# Mutating a nanobody against an endonuclease domain

The starting design is a nanobody modelled with all three CDR loops against an endonuclease domain-containing protein from Hyphomicrobiales.

Starting nanobody: EVQLVESGGGLVQPGGSLRLSCAASGFTVFLFEMHWVRQAPGKGLEWIGRIYGLLKPRYAPSLKSLVTISRDNSKNTLYLQMNSLRAEDTATYYCVRDLTRYGQIGSGHWGQGTTVTVSS

Target, possibly a single domain: MRTSAEVKLWNELRAHRLMGLGFRRQFPIAGYIVDFACSEKKLIVEVDGSQHGQGDAVAGDAARTLRLEQDGWTVLRFWNDDIIPDIDNVCQHIVIAAGLGRASE

In silico complex, binder last:
């Protein structure tokens, strides 16, 4: 299910809008479907929207992240309630992770 | 290889303050969701808070006025400042990378922990 946070973030990432980075959504990697991926930078961005009922998926999330990291991907996770009020800092975080910015604090 | 090494624990008196450190290697602390958790003897895990990039730090509501999480990016080090310490704060304190929101054992990358004892 797409959340308002996923839509809000995709609006920033689509069409190379964020520093020319090429993101694709709902991208298949290693048998998983990730929310957003930039293959050029080996960068995955996941939006975690559920705050309840996630317990059954927790072990699967750890294995998924480990597998993706073993394949050379950097996996960033942002929560809905981080994205919605603070989209500009989330985007800056992604730019820094892609090697195109500086961590200024 | 991801490594996390906590330090700064020890014996403190009630009402005292203490700053714990978590030195990280193998990754950049700024880029990842970093957490502090603690485990009192014979108890389950208790989440303290987290720091994540440019986002506002978050804290457990019961601890929000007593703790501060900070980060020094040049030293790749995470800190936990604890104030007004009480006997119930006696615990082993861990820093964790990529902890699930539910704090389940086996998630994330954990340090070895540093022990804080609050006793008169």
């Amino acid at each position: 299910m797409r959340t308002s946070a996923e839509v809000k973030l995709w609006n920033e990432l689509r069409a190379h809008r964020l520093m020319g980075l090429g993101f694709r959504r709902q991208f298949p990697i290693a048998g998983y479907i990730v929310d957003f991926a930039c293959s050029e930078k080996k960068l995955i961005v996941e939006v975690d929207g559920s705050q309840h009922g996630q317990g059954d998926a927790v072990a699967g999330d750890a294995a998924r992240t480990l597998r993706l990291e073993q394949d050379g991907w950097t996996v960033l996770r942002f929560w809905n309630d981080d994205i919605i009020p603070d989209i500009d800092n989330v985007c800056q975080h992604i730019v820094i992770a892609a090697g195109l910015g500086r961590a200024s604090e | 290889e991801v490594q996390l090494v906590e330090s700064g624990g020890g014996l403190v008196q009630p009402g005292g303050s203490l700053r714990l450190s978590c030195a990280a290697s193998g990754f950049t602390v700024f880029l990842f969701e970093m957490h502090w958790v603690r485990q009192a003897p014979g108890k389950g895990l208790e989440w303290i808070g987290r720091i994540y990039g440019l986002l506002k730090p978050r804290y457990a509501p019961s601890l929000k006025s007593l703790v501060t999480i900070s980060r020094d990016n040049s030293k790749n080090t995470l800190y936990l400042q604890m104030n007004s310490l009480r006997a119930e704060d006696t615990a082993t304190y861990y820093c964790v990378r990529d902890l699930t929101r539910y704090g389940q054992i086996g998630s994330g990358h954990w340090g070895q922990g540093t022990t804080v004892t609050v006793s008169s």

Numbering runs sequentially along each chain, without an antibody scheme. CDR1 rests on the target helix bearing H93, I96 and A97. CDR2 meets the target's strand at R77 and F78 and its acidic D81 and D82, while CDR3 reaches target V58, E69 and W79. All structures and effects on binding here are computed, not measured. Each round mutates the incumbent, the best nanobody so far.

## Round 1: L31Q+L54I

What happens when a CDR1 leucine turns polar and a CDR2 leucine changes shape?

Result: The predicted effect is strongly negative. L31 lay against target I96 and A97, and L54 against target N89 and Q92. The variant cannot be placed reliably, perhaps because glutamine suits that hydrophobic patch poorly.

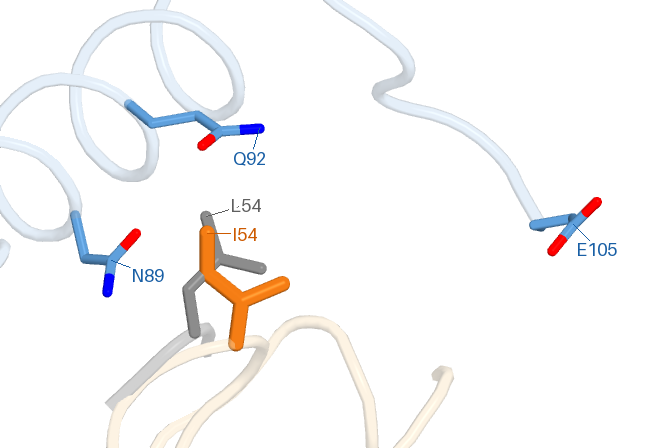
L54I, with the old side chain gray, the new one orange, and target N89, Q92 and E105 blue. Only one of the repeated predictions is pictured each time, with dashes for its possible hydrogen bonds; the discussion ignores those that don't recur across predictions.

## Round 2: L55I+R58H

How do isoleucine and histidine fare in CDR2?

Result: The prediction is negative, with no dependable pose. L55 touched target D82 and D86, and R58 formed salt bridges with target D81 and D82. Histidine, shorter and mostly uncharged, probably cannot replace those bridges.

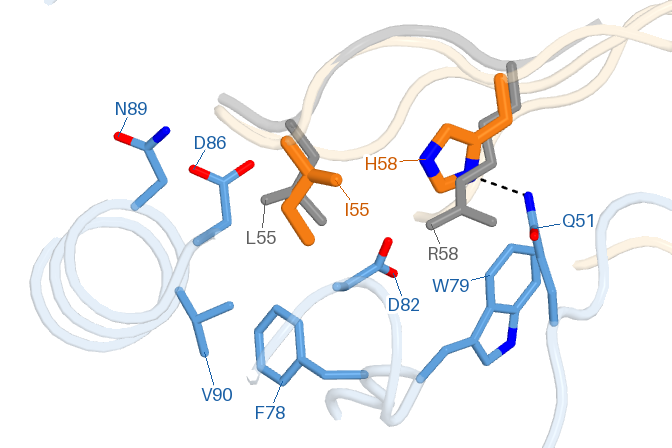
L55I+R58H beside target W79, D82 and D86.

## Round 3: L31I

What does moving a methyl branch in CDR1 do?

Result: The predicted effect is positive, and this becomes the incumbent. I31 keeps the backbone hydrogen bond to target H93 and the contact with target A97. Framework N73 gains a hydrogen bond to the target's E105 backbone, so the benefit may be indirect.

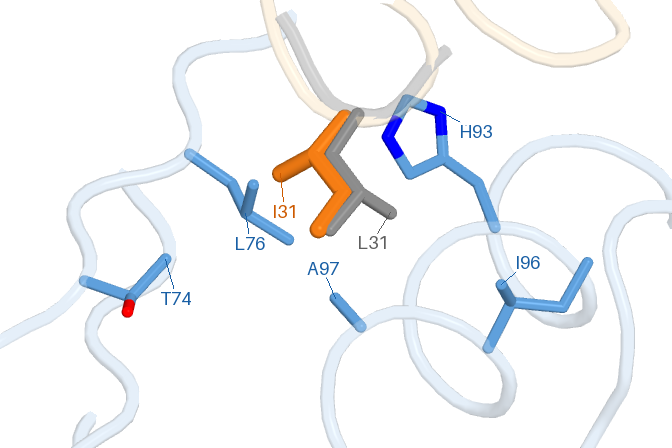
L31I beside target H93, I96 and A97.

## Round 4: Y52A+R97Q

What follows from alanine in CDR2 and glutamine in CDR3?

Result: A large negative effect is predicted, and the pose is uncertain. Y52 hydrogen-bonded to the target's R77 backbone and lay against its F78 and H93, while R97 paired with target E69. Losing either the ring or the charge could be responsible.

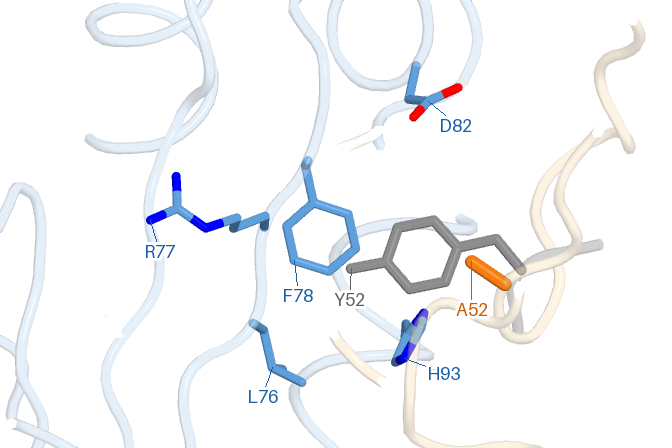
Y52A beside target R77, F78 and H93.

## Round 5: I31E+R58F

How about an acid in CDR1 and a ring in CDR2?

Result: The prediction is strongly negative, leaving no trustworthy pose. Glutamate would bring charge beside the target's nonpolar A97, and phenylalanine cannot make R58's salt bridges to target D81 and D82. Both plausibly hurt.

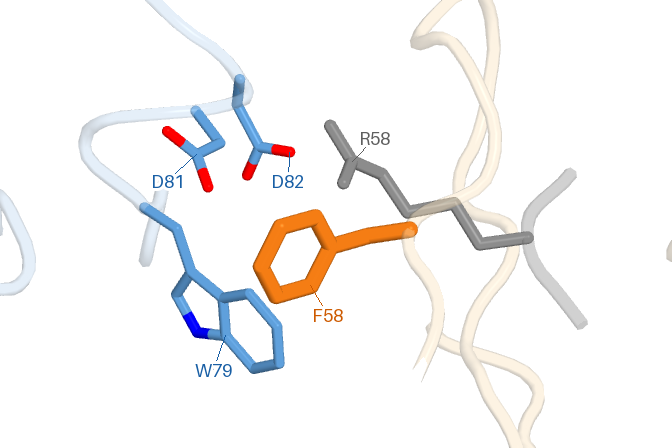
R58F beside target W79, D81 and D82.

## Round 6: F30N

What if a CDR1 phenylalanine becomes a small amide?

Result: Its predicted effect is negative. F30 rested on target I96 and A103, which asparagine only grazes, and binder N73 loses its hydrogen bond. This patch appears to prefer a broad hydrophobic face.

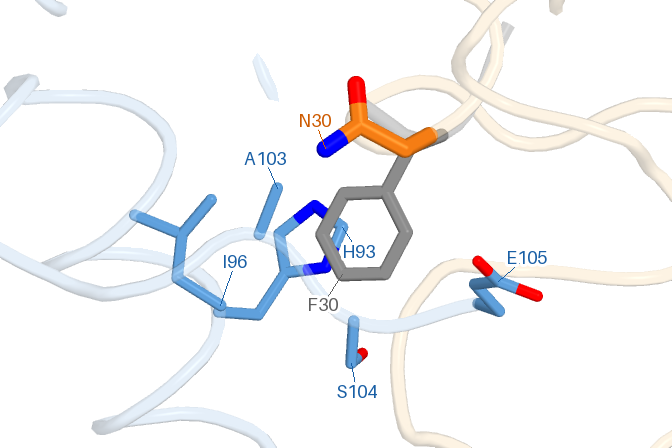
F30N beside target H93, I96 and A103.

## Round 7: Y52R+K56R

How does CDR2 respond to more arginine?

Result: The computed effect is strongly negative, with no settled pose. K56 had no lasting contact, so suspicion falls on Y52R, which removes the ring and would put positive charge near target R77.

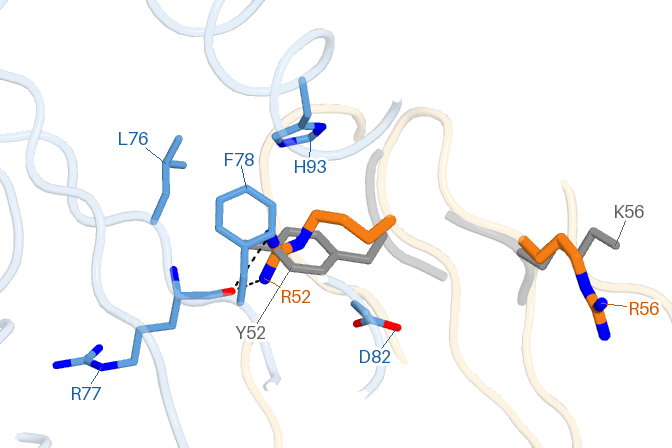
Y52R+K56R with target R77, F78, D82 and H93.

## Round 8: F30K+T100M

What do long, flexible side chains do in CDR1 and CDR3?

Result: Together their predicted effect is negative. K30 merely brushes target H93 and I96, and M100 trades threonine's contact with target V58 for a glancing one with target W79. Looser packing is the likely cost.

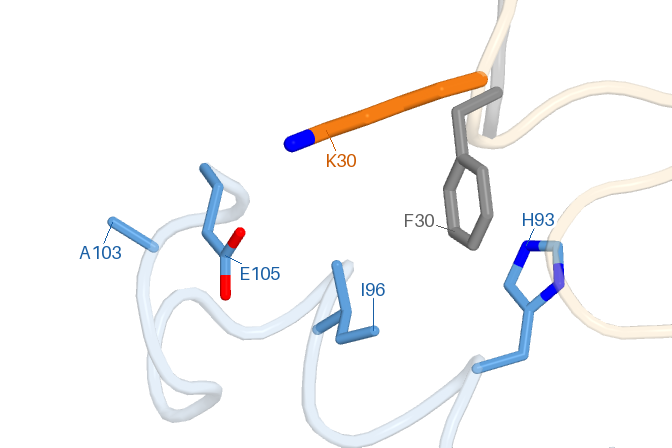
F30K beside target H93, I96 and A103.

## Round 9: I31L+Q104D

What if leucine returns to CDR1 while CDR3 gains an acid?

Result: The predicted effect is neutral, and the incumbent stays. L31 keeps isoleucine's contacts, D104 lets go of target V58, and binder N73 loses its hydrogen bond. The contacts do not explain why reversing round 3 costs so little here.

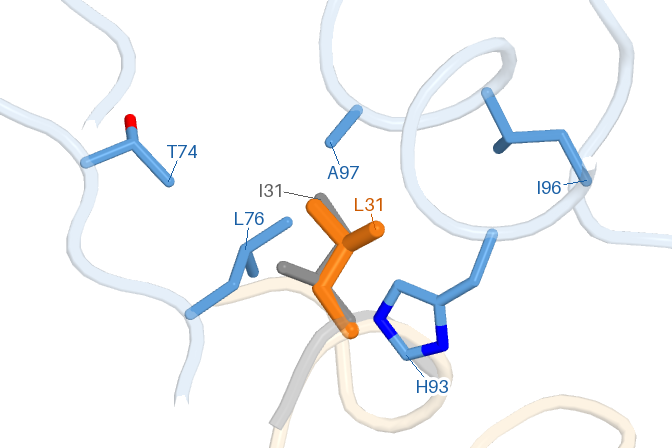
I31L beside target H93, I96 and A97.

## Round 10: F30L

How does leucine compare with phenylalanine in CDR1?

Result: The prediction comes out negative. L30 holds target A103 but loses target I96, and binder R101 loses a salt bridge to target D82. CDR2 gains some packing, yet hydrophobicity alone seems insufficient at position 30.

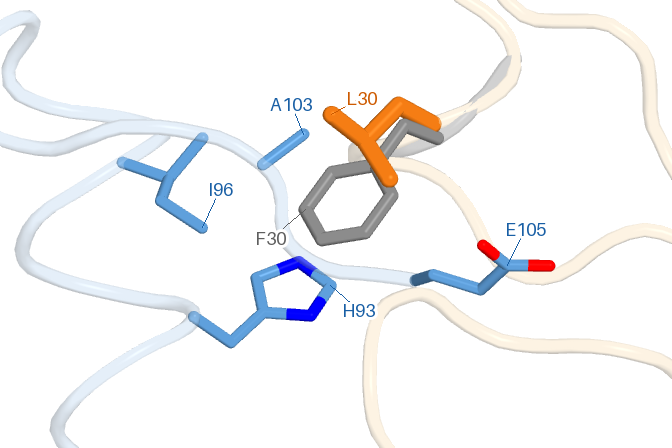
F30L beside target I96 and A103.

## Round 11: R50Y

What comes of exchanging a CDR2 arginine for tyrosine?

Result: A negative effect is predicted. The pose shifts, and the salt bridge to target D82 gives way to hydrogen bonds with target W79 and D82, plus packing on that tryptophan. These apparently do not repay the lost charge pairing.

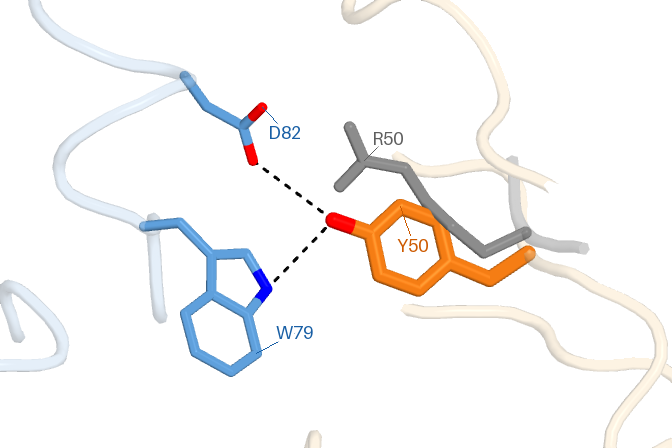
R50Y beside target W79 and D82.

## Round 12: G53H+R101F

What happens with new rings in CDR2 and CDR3?

Result: The predicted effect is sharply negative, and no reliable pose emerges. G53 just grazed target H93, where histidine may lack room. R101 lay on target W79 and paired with target D81 and D82, charges that phenylalanine cannot match.

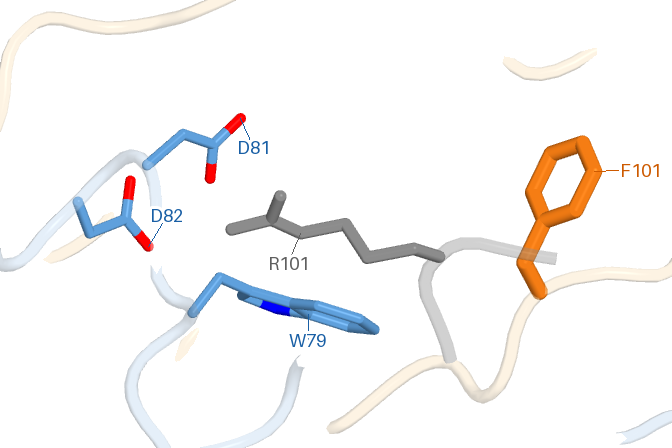
R101F laid onto the earlier design's pose, with target W79, D81 and D82.

## Round 13: G53S+L55Y

How does CDR2 take serine and tyrosine?

Result: The prediction is strongly negative, without a credible pose. Both mutations add bulk, at G53 near target H93 and at L55 against target D82 and D86, so crowding is a possible cause.

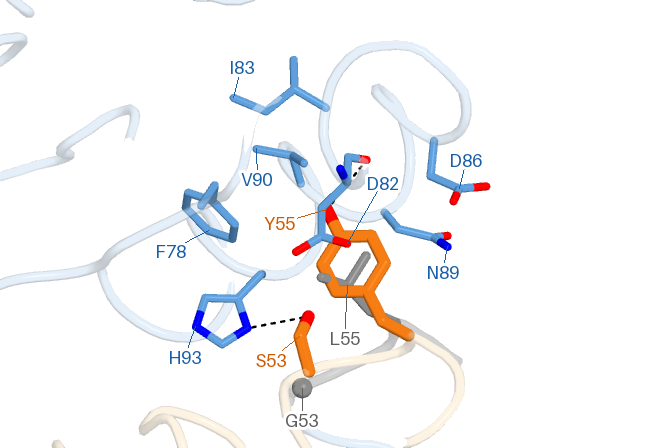
G53S+L55Y beside target D82, D86, N89 and H93.

## Round 14: T100S+Q104D

What does trimming two CDR3 side chains do?

Result: The computed effect is neutral, so the incumbent remains. Both positions lose their contact with target V58, which suggests that it contributes little.

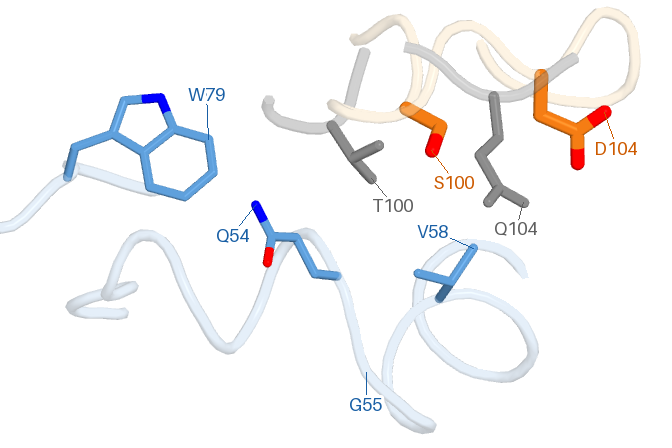
T100S+Q104D with target Q54, V58 and W79.

## Round 15: E33S+Y102E

What if CDR1 gives up an acid and CDR3 acquires one?

Result: The predicted effect is positive, and both mutations carry forward. E33 hydrogen-bonded to target W79 but sat near the like-charged target D82, while Y102 touched target H52. Neither replacement makes a lasting contact, but binder H35 and W47 now reach target W79. Relief of repulsion is plausible, though neither mutation is tested alone.

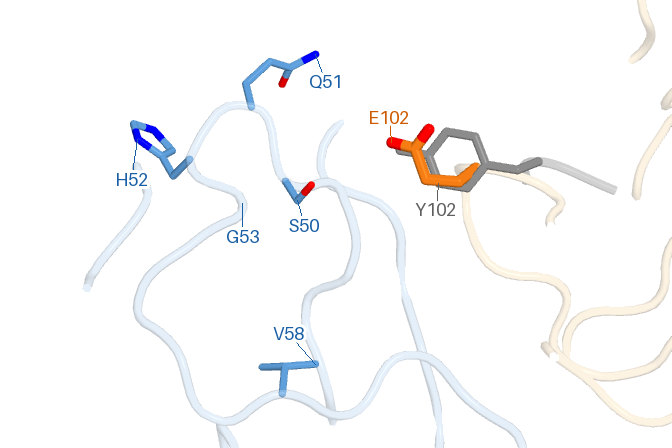
Y102E with target Q51, H52 and V58.

## Round 16: I31R+R50Y

How does arginine in CDR1 combine with tyrosine in CDR2?

Result: A strongly negative effect is predicted, with the pose unresolved. R50Y again removes the salt bridge to target D82, and a long, charged R31 probably fits poorly where isoleucine met target A97.

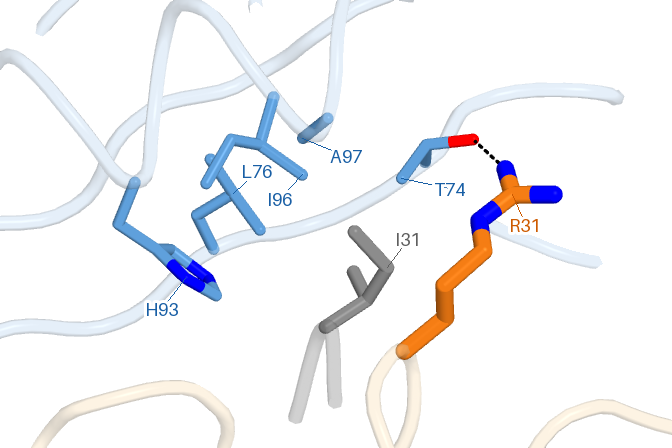
I31R beside target H93, I96 and A97.

## Round 17: Y52W+R58F

What does a more aromatic CDR2 bring?

Result: The predicted effect is strongly negative. W52 covers target L76, R77 and F78 and hydrogen-bonds to target H93, but loses tyrosine's bond to the target's R77 backbone. F58 still touches target W79 and D81, without arginine's hydrogen bond or salt bridge. Packing seems a poor substitute for these polar links.

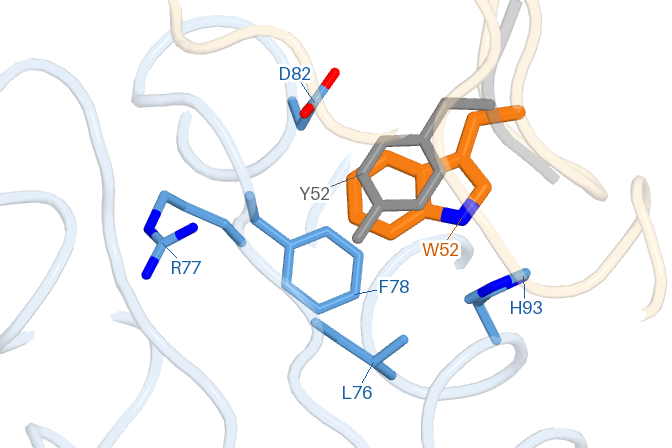
Y52W beside target L76, R77, F78 and H93.

## Round 18: S33M+T100G

What about methionine in CDR1 and glycine in CDR3?

Result: The prediction is positive, making this the incumbent. M33 rests on target W79, where serine had no lasting contact. Position 100 goes from skimming target D48 to skimming target D61 and R77. The pose shifts, binder W47 leaves the tryptophan, and binder L99 gains target A62 and T65. Methionine's packing, glycine's flexibility or both may be responsible.

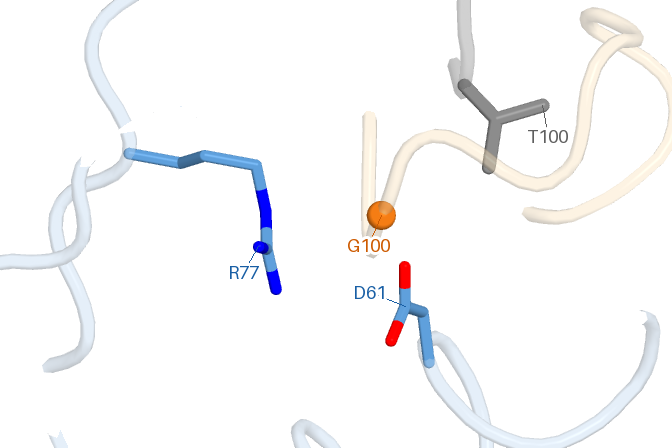
T100G, with the old binder laid onto the new pose, near target D61 and R77.

## Round 19: I31W+L55Y

How do large aromatics fare in CDR1 and CDR2?

Result: Their predicted effect is strongly negative, and the binder cannot be placed with confidence. I31 fitted against target I96 and A97, and L55 against target F78, D82 and N89. Either site may be too tight for a ring.

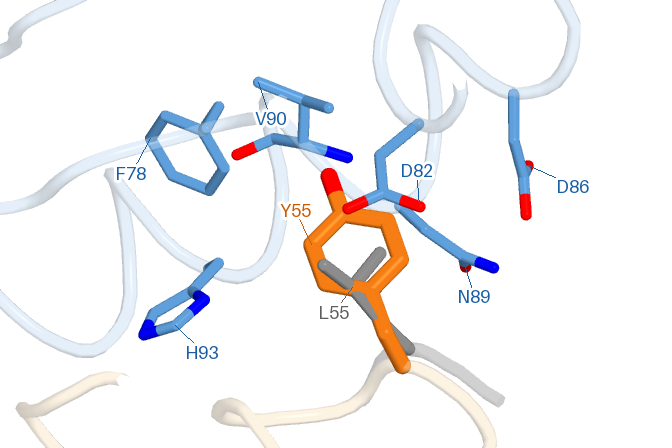
L55Y beside target F78, D82 and N89.

## The final design

The best design comes from round 18 and carries L31I+E33M+T100G+Y102E. Relative to the start, the predicted effect is strongly positive, and the interface is modelled with confidence.

Final nanobody: EVQLVESGGGLVQPGGSLRLSCAASGFTVFIFMMHWVRQAPGKGLEWIGRIYGLLKPRYAPSLKSLVTISRDNSKNTLYLQMNSLRAEDTATYYCVRDLGREGQIGSGHWGQGTTVTVSS

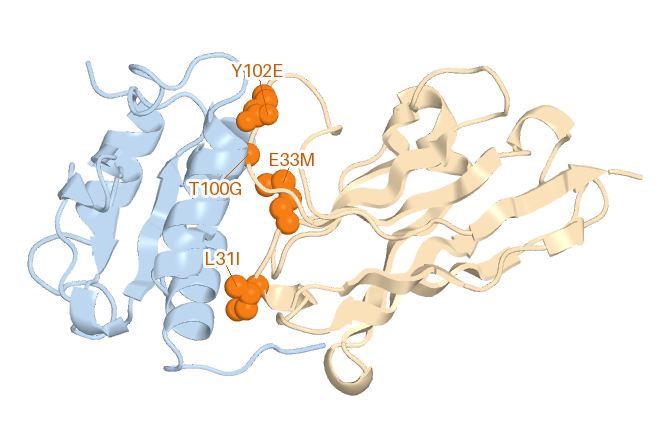
The final complex, target pale blue and binder pale orange, with side chains that differ from the start as orange spheres.

## What does this target want?

Against the target helix bearing I96 and A97, the predictions favor phenylalanine at binder position 30 and a medium aliphatic residue at 31. In CDR2 they favor Y52, which combines ring packing with a hydrogen bond to the target's strand, and R50 and R58 facing target D82.

Beside target W79, they favor an uncharged position 33, with methionine adding packing, although that evidence comes from paired mutations. In the favored CDR3, which includes G100, R97 and R101 pair with target E69 and D48 respectively. Binder L99 lies on target A62, T65 and L66, and binder E102 hydrogen-bonds to the target backbone from G60 to A62.

The predictions argue against replacing binder F30, Y52, R50 or R58, putting polar or very large side chains at 31, and adding bulk at 53 or 55. Of these warnings, only those for F30 and R50 rest on single mutations.